Reading a nanobody interface with TnpV

The target is the transposon-encoded protein TnpV from Thomasclavelia cocleata, or possibly one domain of it, and the binder is a 117-residue nanobody. Nothing here is measured in a lab: both the structures and the verdict on each substitution are computed.

Target sequence: MINKDNTNNKIQFEKIGDIYYPVFNDMQPSLGFYAKKRKEYLKKYYPHQYVQLLKDKQYKKRLFILNCYCEQLYQKRKEKILKRYTTISKTQLKNISTEIQMNTLNEYVYQTKEVIFDGKDFKISE

Starting nanobody: QVQLVESGGGLVQAGGSLRLSCAASGIKVRAVAMAWYRQDPGKQRALVARIGQLGFTFYDDSVKGRFTISRDNAKNTVHLQMNSLKPEDTAVYYCNAFDLPRDTDYWGQGTQVTVSS

Backbone model:
């Protein structure tokens, strides 16, 4: 349940499949890392597509949902990969985290087609 | 179909060297994390060395300074240069490819490394 009395509203989450997604009220929280990178990518490389998407009233919501998915996927992947190591230094952890982040960016953010949530997973649109 | 084929194992005296090779088909070694694991009898496979898609390397503490993992993107191969070998390096060594987006591991058949005193 979302508390509408607070300008910095607590964001409520619902679980769909294995992923928790935010339930929006009329307030839009700031974009996260993956959403900002998606906007930057489209603005730089596909500006006509970006301008058309700015006209879509659901675009900010889709970006925020994409960001939440990517953040949770990043954490799941990080946990799985770190189980393969007996010990790991802070530098090695940063390097692996960067590789996981880049994989997530390439898979869902640096894409020419729209990434669409189908109620369970994100798919590349046809 | 993804296949990984190891070669280069064998018997060597302590202090010697071996070079393991892993030829990959059905997957690009530049696009995934590649690794060498070892397996001792009755134990799970343990990570020895890893090279990620961005070129970052990882080595288990027991092999640092002695082993070097490398990748040849043109030949689609991965290597483990094993120097200053010790009897405790004796194990079956496996090539591994981990395709993170598909959450899938691929393994070779293994190659025996035996280091005598």
């Amino acid at each position: 349940m979302i508390n509408k009395d607070n300008t910095n509203n607590k964001i409520q989450f619902e679980k769909i499949g294995d992923i928790y997604y935010p339930v929006f009220n009329d307030m839009q929280p700031s974009l996260g890392f993956y959403a900002k990178k998606r906007k930057e990518y489209l603005k730089k490389y596909y500006p006509h597509q970006y301008v058309q998407l700015l006209k879509d009233k659901q675009y900010k919501k889709r970006l925020f949902i994409l960001n939440c998915y990517c953040e949770q996927l990043y954490q799941k992947r990080k946990e799985k990969i770190l189980k393969r190591y007996t010990t790991i230094s802070k530098t090695q952890l940063k390097n692996i985290s960067t590789e996981i982040q880049m994989n997530t960016l390439n898979e869902y953010v640096y894409q020419t087609k729209e990434v669409i949530f189908d109620g369970k997973d994100f798919k590349i649109s046809e | 179909q993804v296949q990984l084929v190891e070669s280069g194992g064998g018997l060597v005296q302590a202090g010697g060297s071996l070079r393991l090779s892993c030829a990959a088909s059905g997957i690009k070694v530049r696009a995934v994390a590649m690794a060498w694991y070892r397996q001792d009898p009755g134990k799970q496979r343990a990570l020895v060395a890893r090279i990620g898609q961005l070129g970052f390397t990882f080595y288990d503490d027991s092999v640092k300074g002695r082993f070097t993992i490398s990748r040849d993107n043109a030949k689609n191969t991965v290597h483990l240069q094993m120097n200053s070998l010790k009897p405790e390096d004796t194990a079956v060594y496996y090539c591994n490819a981990f395709d993170l987006p598909r959450d899938t591991d691929y393994w070779g058949q293994g190659t025996q490394v035996t280091v005598s005193s």

Residues are numbered sequentially along each chain, not by an antibody scheme. The starting design sits against a mostly helical surface. On the CDR2 side, binder R50 hydrogen-bonds to target Y85 and forms a salt bridge with target E99, while binder L47 (framework), L54, F56 and F58 pack nearby. In CDR3, binder F98 and L100 share target I81, and binder D103 and D105 pair with target K80 and R84 respectively. Each candidate is compared with the parent sequence, meaning the best design so far.

Candidate 1. What happens when F58Y adds a hydroxyl to an aromatic ring in CDR2? Result: predicted binding is stronger, and this becomes the parent sequence. Binder Y58 packs against target Y85 and Q92, just as the phenylalanine does. A hydroxyl may suit these partly polar surroundings, but the unchanged contacts do not explain the gain.

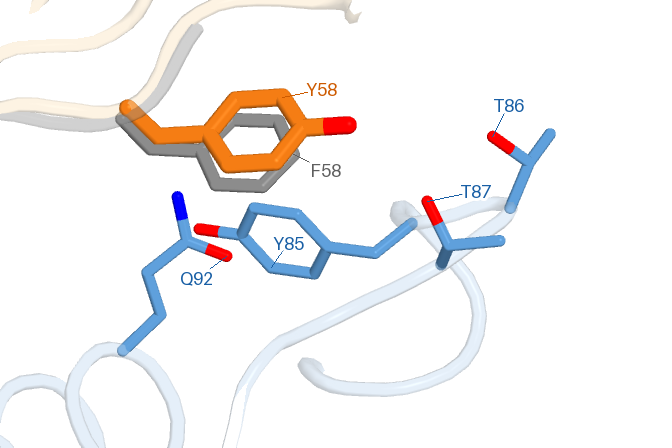
F58Y with target Y85, T86, T87 and Q92, showing the old side chain in gray, the new one in orange and target residues in blue. Dashes in these pictures mark polar contacts in a single prediction; the text counts only contacts that most of the models share.

Candidate 2. How does the design respond to D105N, which turns a CDR3 acid into an amide? Result: the modelled interface deteriorates sharply, and the parent sequence stays. Binder D105 forms a salt bridge with target R84, whereas the asparagine variant cannot be placed with confidence. Since the two side chains are nearly the same shape, the lost negative charge is the likely cause.

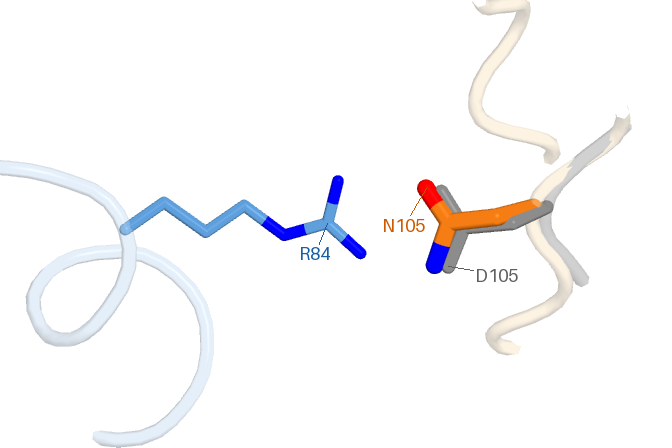
D105N laid onto the earlier design's pose, with target R84.

Candidate 3. What does G55K do by putting a long, positive side chain into CDR2? Result: it is predicted to be neutral and is not kept. Glycine and lysine alike only graze target E99. An opposite charge nearby does not guarantee a salt bridge, and none appears here.

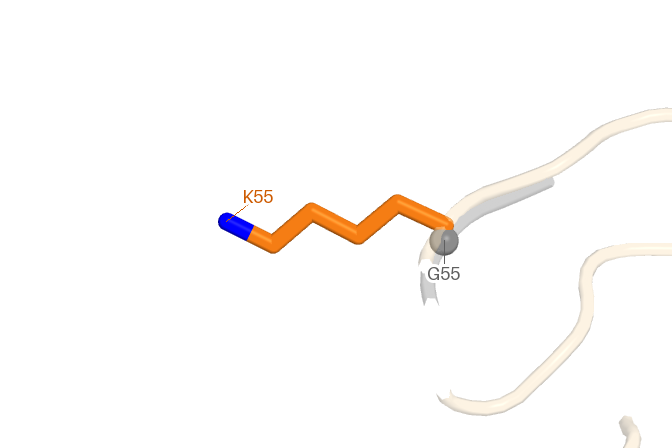
G55K, with no target residue close enough to be drawn.

Candidate 4. What follows from D105G, which removes this CDR3 side chain altogether? Result: predicted binding is much weaker, so the aspartate stays. Glycine has nothing to offer target R84, and no reliable binding arrangement emerges. Added backbone flexibility could contribute, but the feature it shares with asparagine is the missing charge.

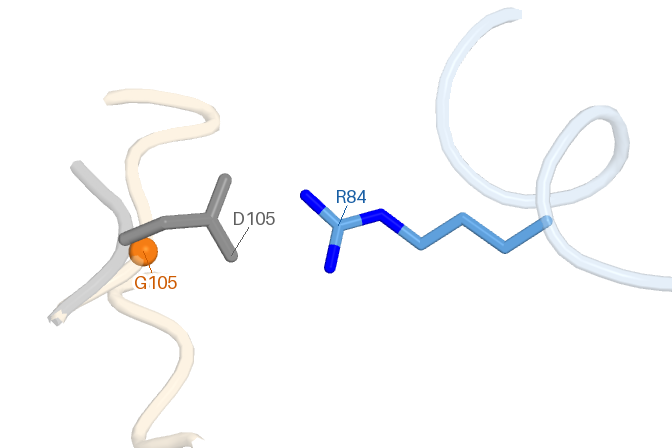
D105G laid onto the earlier design's pose, with target R84.

Candidate 5. How does F56Y fare, adding a hydroxyl to another CDR2 ring? Result: the modelled interface is about as good as before, and the parent sequence is unchanged. Either ring at binder position 56 lies against target N95 and E99. The hydroxyl finds no new partner, and a swap that is favored at position 58 brings no clear gain here.

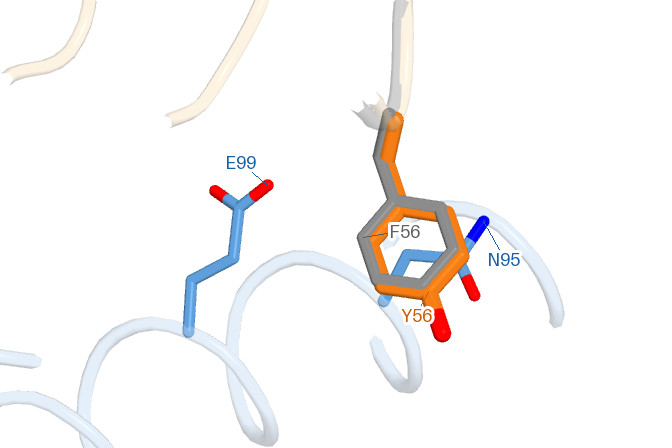
F56Y with target N95 and E99.

Candidate 6. What comes of pairing R50K in CDR2 with F98D in CDR3? Result: the pair is predicted to be strongly deleterious and is discarded. In the parent sequence, binder R50 packs on and hydrogen-bonds to target Y85 while bridging to E99, and binder F98 rests on target I81 and R84. The variant's position on the target is uncertain. Lysine keeps the charge but lacks arginine's flat, branched tip, and aspartate puts a charge where a ring meets isoleucine. Either could be responsible.

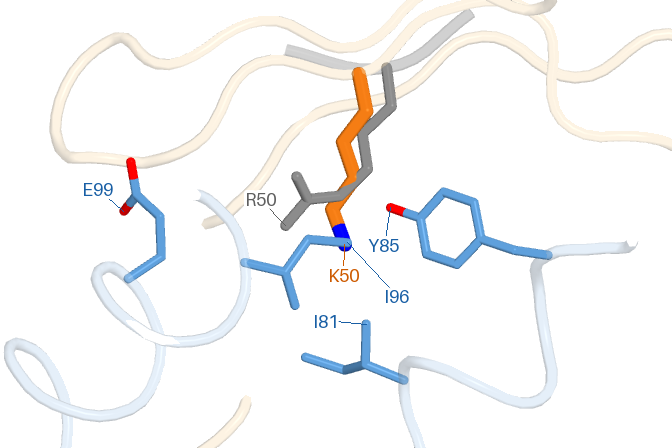
R50K with target I81, Y85, I96 and E99.

Candidate 7. What if CDR2 gains one tyrosine and loses another, through Q53Y and Y58N? Result: predicted binding is weaker, and neither substitution is kept. Binder Q53 hydrogen-bonds to target N103. Y53 keeps such a bond, adds one to the N103 backbone and packs on target E99 and N103. Meanwhile, binder N58 still touches target Q92 but no longer Y85. That loss may outweigh the new contacts, although the two effects cannot be separated.

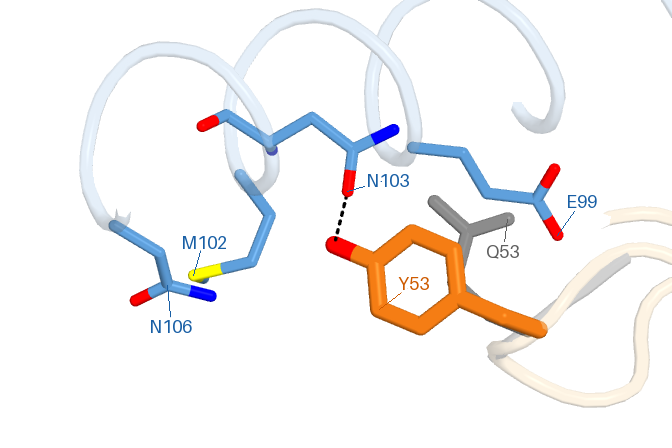
Q53Y with target E99, M102, N103 and N106.

Candidate 8. How does the interface take F56L in CDR2 with F98V in CDR3, both exchanging rings for aliphatic side chains? Result: the combination is expected to hurt badly, and both phenylalanines stay. Binder F56 covers target N95 and E99, and binder F98 covers target I81 and R84, but the variant has no dependable placement. The replacements remain hydrophobic, so size or flatness probably matters at one or both positions.

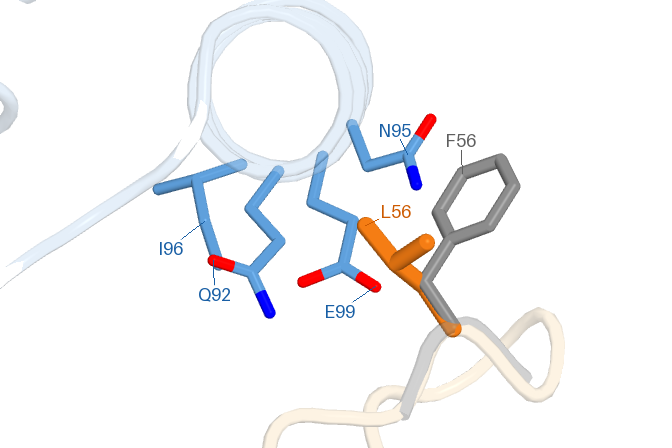
F56L laid onto the earlier design's pose, with target Q92, N95, I96 and E99.

Candidate 9. And what if F56L comes with P101L in CDR3? Result: the modelled interface deteriorates severely, so the parent sequence stands. Binder F56 lies on target N95 and E99 and binder P101 on target E107, while the double variant settles into no trustworthy arrangement. F56L is a suspect, being shared with the previous candidate, but a bulky hydrophobic leucine may also suit the charged E107 poorly.

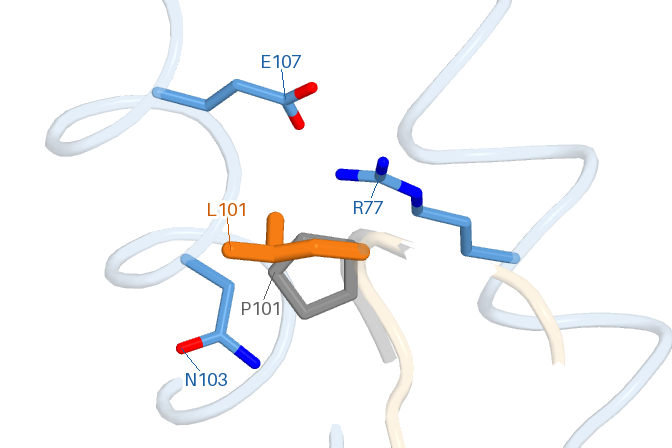
P101L with target R77, N103 and E107.

Candidate 10. What is the effect of F98Y and L100M, two conservative substitutions in CDR3? Result: the modelled interface improves, and both enter the parent sequence. The partners stay the same: target I81 and R84 for binder position 98, and target R77, I81, I100 and N103 for binder position 100. Tyrosine preserves the ring, and flexible methionine may fit the isoleucine patch more closely. The contacts do not reveal which substitution matters, or why.

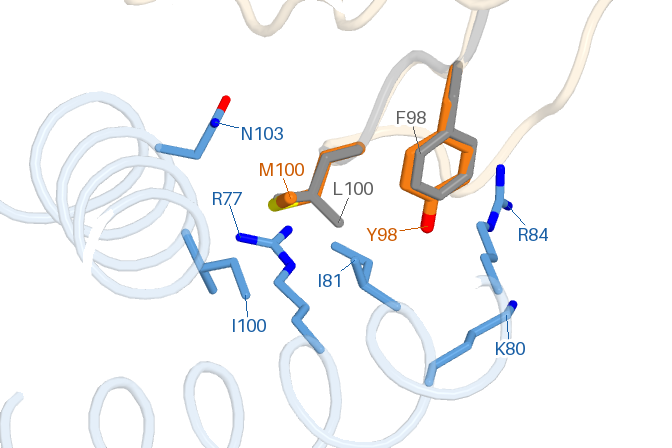
L100M and F98Y with target R77, K80, I81, R84, I100 and N103.

Candidate 11. Where do Y58K in CDR2 and D105E in CDR3 take the design? Result: predicted binding is far weaker, and both are dropped. In the current parent sequence, binder Y58 packs on target Y85 and Q92 and also hydrogen-bonds to the T87 backbone, while binder D105 pairs with target R84. The variant cannot be positioned reliably. Lysine may pack poorly here, or glutamate's extra length may misplace the charge, but neither is tested alone.

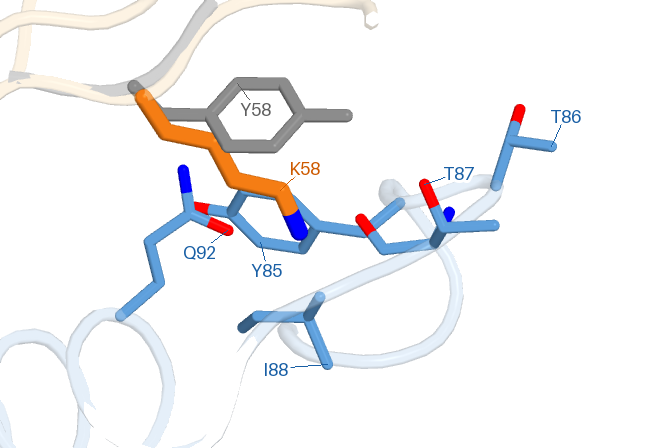
Y58K laid onto the earlier design's pose, with target Y85, T86, T87, I88 and Q92.

Candidate 12. What do two small hydroxyl side chains bring, with Q53T in CDR2 and P101S in CDR3? Result: the pair is predicted to be beneficial and is carried forward. Binder Q53, which in this parent sequence hydrogen-bonds to the backbone of target E99, gives way to a threonine bonded to target N103. Binder S101 hydrogen-bonds to target E107, where proline only packs. Elsewhere, binder L54 picks up target M102 and binder F56 loses target E99. Better polar pairing is a plausible explanation, with the credit belonging to the pair.

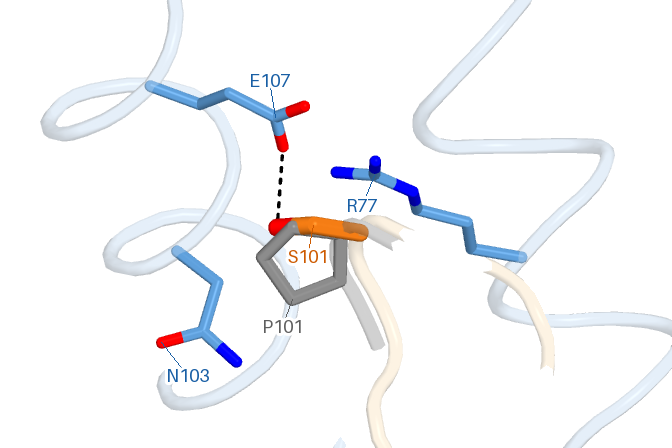
P101S with target R77, N103 and E107.

Candidate 13. What happens with Y58M in CDR2 alongside D99S in CDR3? Result: predicted binding is essentially unchanged, and the parent sequence is retained. Binder M58 keeps the packing on target Y85 and Q92, and binder position 99 has no lasting contact either way. Binder R50 gains packing on target Y85 and binder F56 on target E99, but binder M100 loses target I81 and binder S101 loses its bond to target E107. These shifts may roughly cancel.

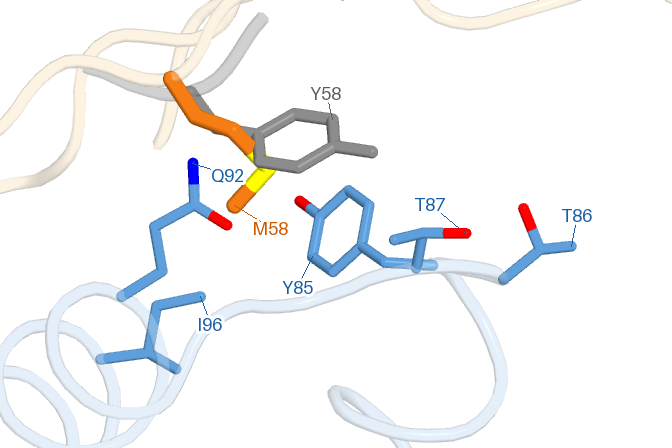
Y58M with target Y85, T86, T87, Q92 and I96.

Candidate 14. How does A31N fare, placing a polar amide in CDR1? Result: it is predicted to be neutral and is left out. Neither alanine nor asparagine makes steady contact with the target, so the amide apparently has no partner to reach.

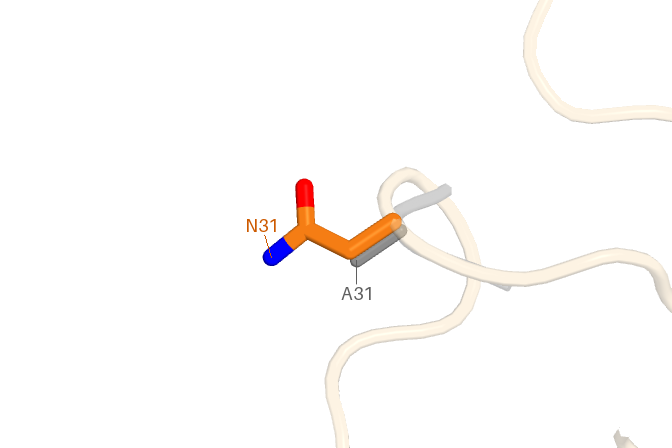
A31N, with no target residue close enough to be drawn.

Candidate 15. What about T104I, which makes a CDR3 position more hydrophobic? Result: it is expected neither to help nor to hurt, and threonine stays. Although flanked by binder D103 and D105, which both form salt bridges, position 104 does not consistently touch the target with either side chain.

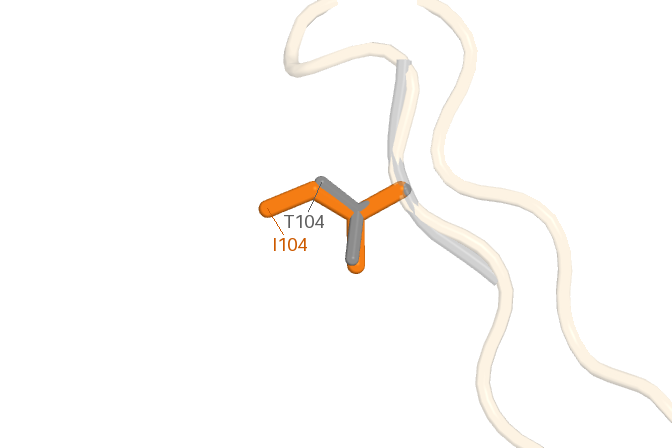
T104I, with no target residue close enough to be drawn.

Candidate 16. What does combining A31N in CDR1 with Y58M in CDR2 produce? Result: the modelled interface holds about level, and the parent sequence remains. Binder N31 again has no steady partner, and binder M58 again packs on target Y85 and Q92. Binder R50 and F56 regain packing on target Y85 and E99 respectively. As A31N alone is neutral, position 58 seems to need enough bulk to pack on Y85, rather than strictly a ring.

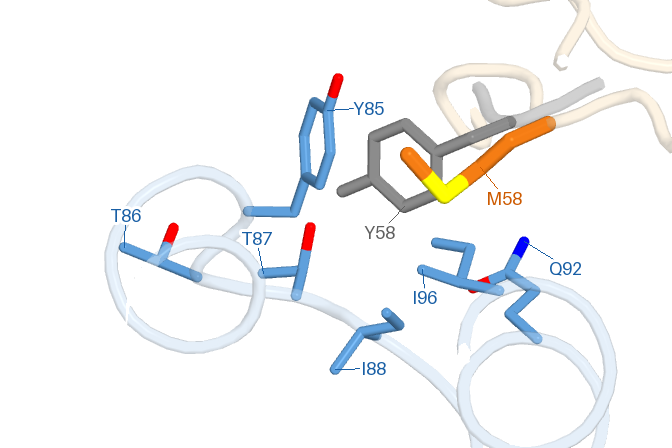
Y58M with target Y85, T86, T87, I88, Q92 and I96.

Candidate 17. What is the effect of K28A, which removes a positive charge from CDR1? Result: predicted binding is about the same, and the substitution is not adopted. Binder position 28 has no persistent target contact before or after, which probably explains the indifference.

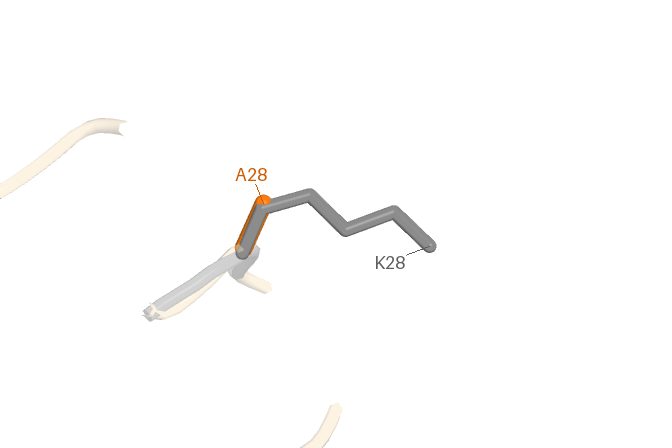
K28A, with no target residue close enough to be drawn.

The best design overall is candidate 12, carrying Q53T, F58Y, F98Y, L100M and P101S. Its predicted binding is much stronger than that of the starting design, though its modelled interface is only moderately confident.

Final nanobody: QVQLVESGGGLVQAGGSLRLSCAASGIKVRAVAMAWYRQDPGKQRALVARIGTLGFTYYDDSVKGRFTISRDNAKNTVHLQMNSLKPEDTAVYYCNAYDMSRDTDYWGQGTQVTVSS

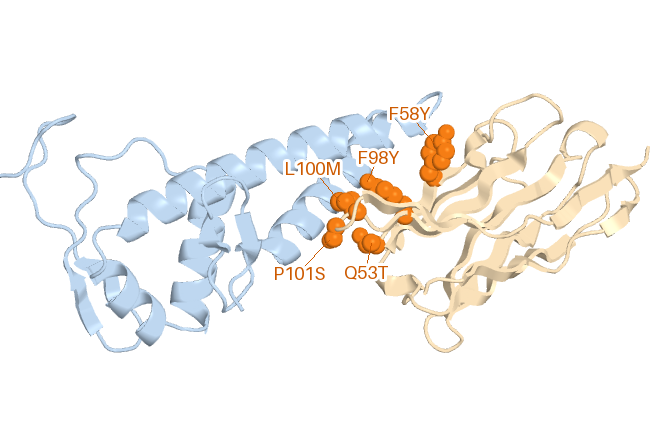
The whole final complex, with the target in pale blue, the binder in pale orange and side chains that differ from the start as orange spheres.

What does TnpV want from a binder? In CDR3, the predictions most clearly favor an aspartate at binder position 105, opposite target R84. They also favor an aromatic ring at 98 over target I81 and R84, with methionine at 100 on the patch around target I81 and I100. Binder D103 pairs with target K80, though it is never varied.

On the CDR2 side, the favored design keeps binder R50 between target Y85 and E99, and a ring at 56 against target N95. Position 58 suits a large side chain that packs on target Y85 and Q92, with tyrosine preferred to phenylalanine and methionine tolerated. Threonine at binder 53 and serine at 101, favored as a pair, supply hydrogen bonds to target N103 and E107. Binder L47 and L54, also never varied, add packing on target Y85 and around target T98, E99 and M102 respectively.

The predictions argue against removing the charge at binder position 105. With less certainty, because these substitutions come in pairs, they also discourage losing the rings at 56 and 98, replacing R50, or putting asparagine or lysine at 58. The substitutions tried at binder positions 28, 31, 55 and 104, which have little or no contact with the target, offer no predicted gain.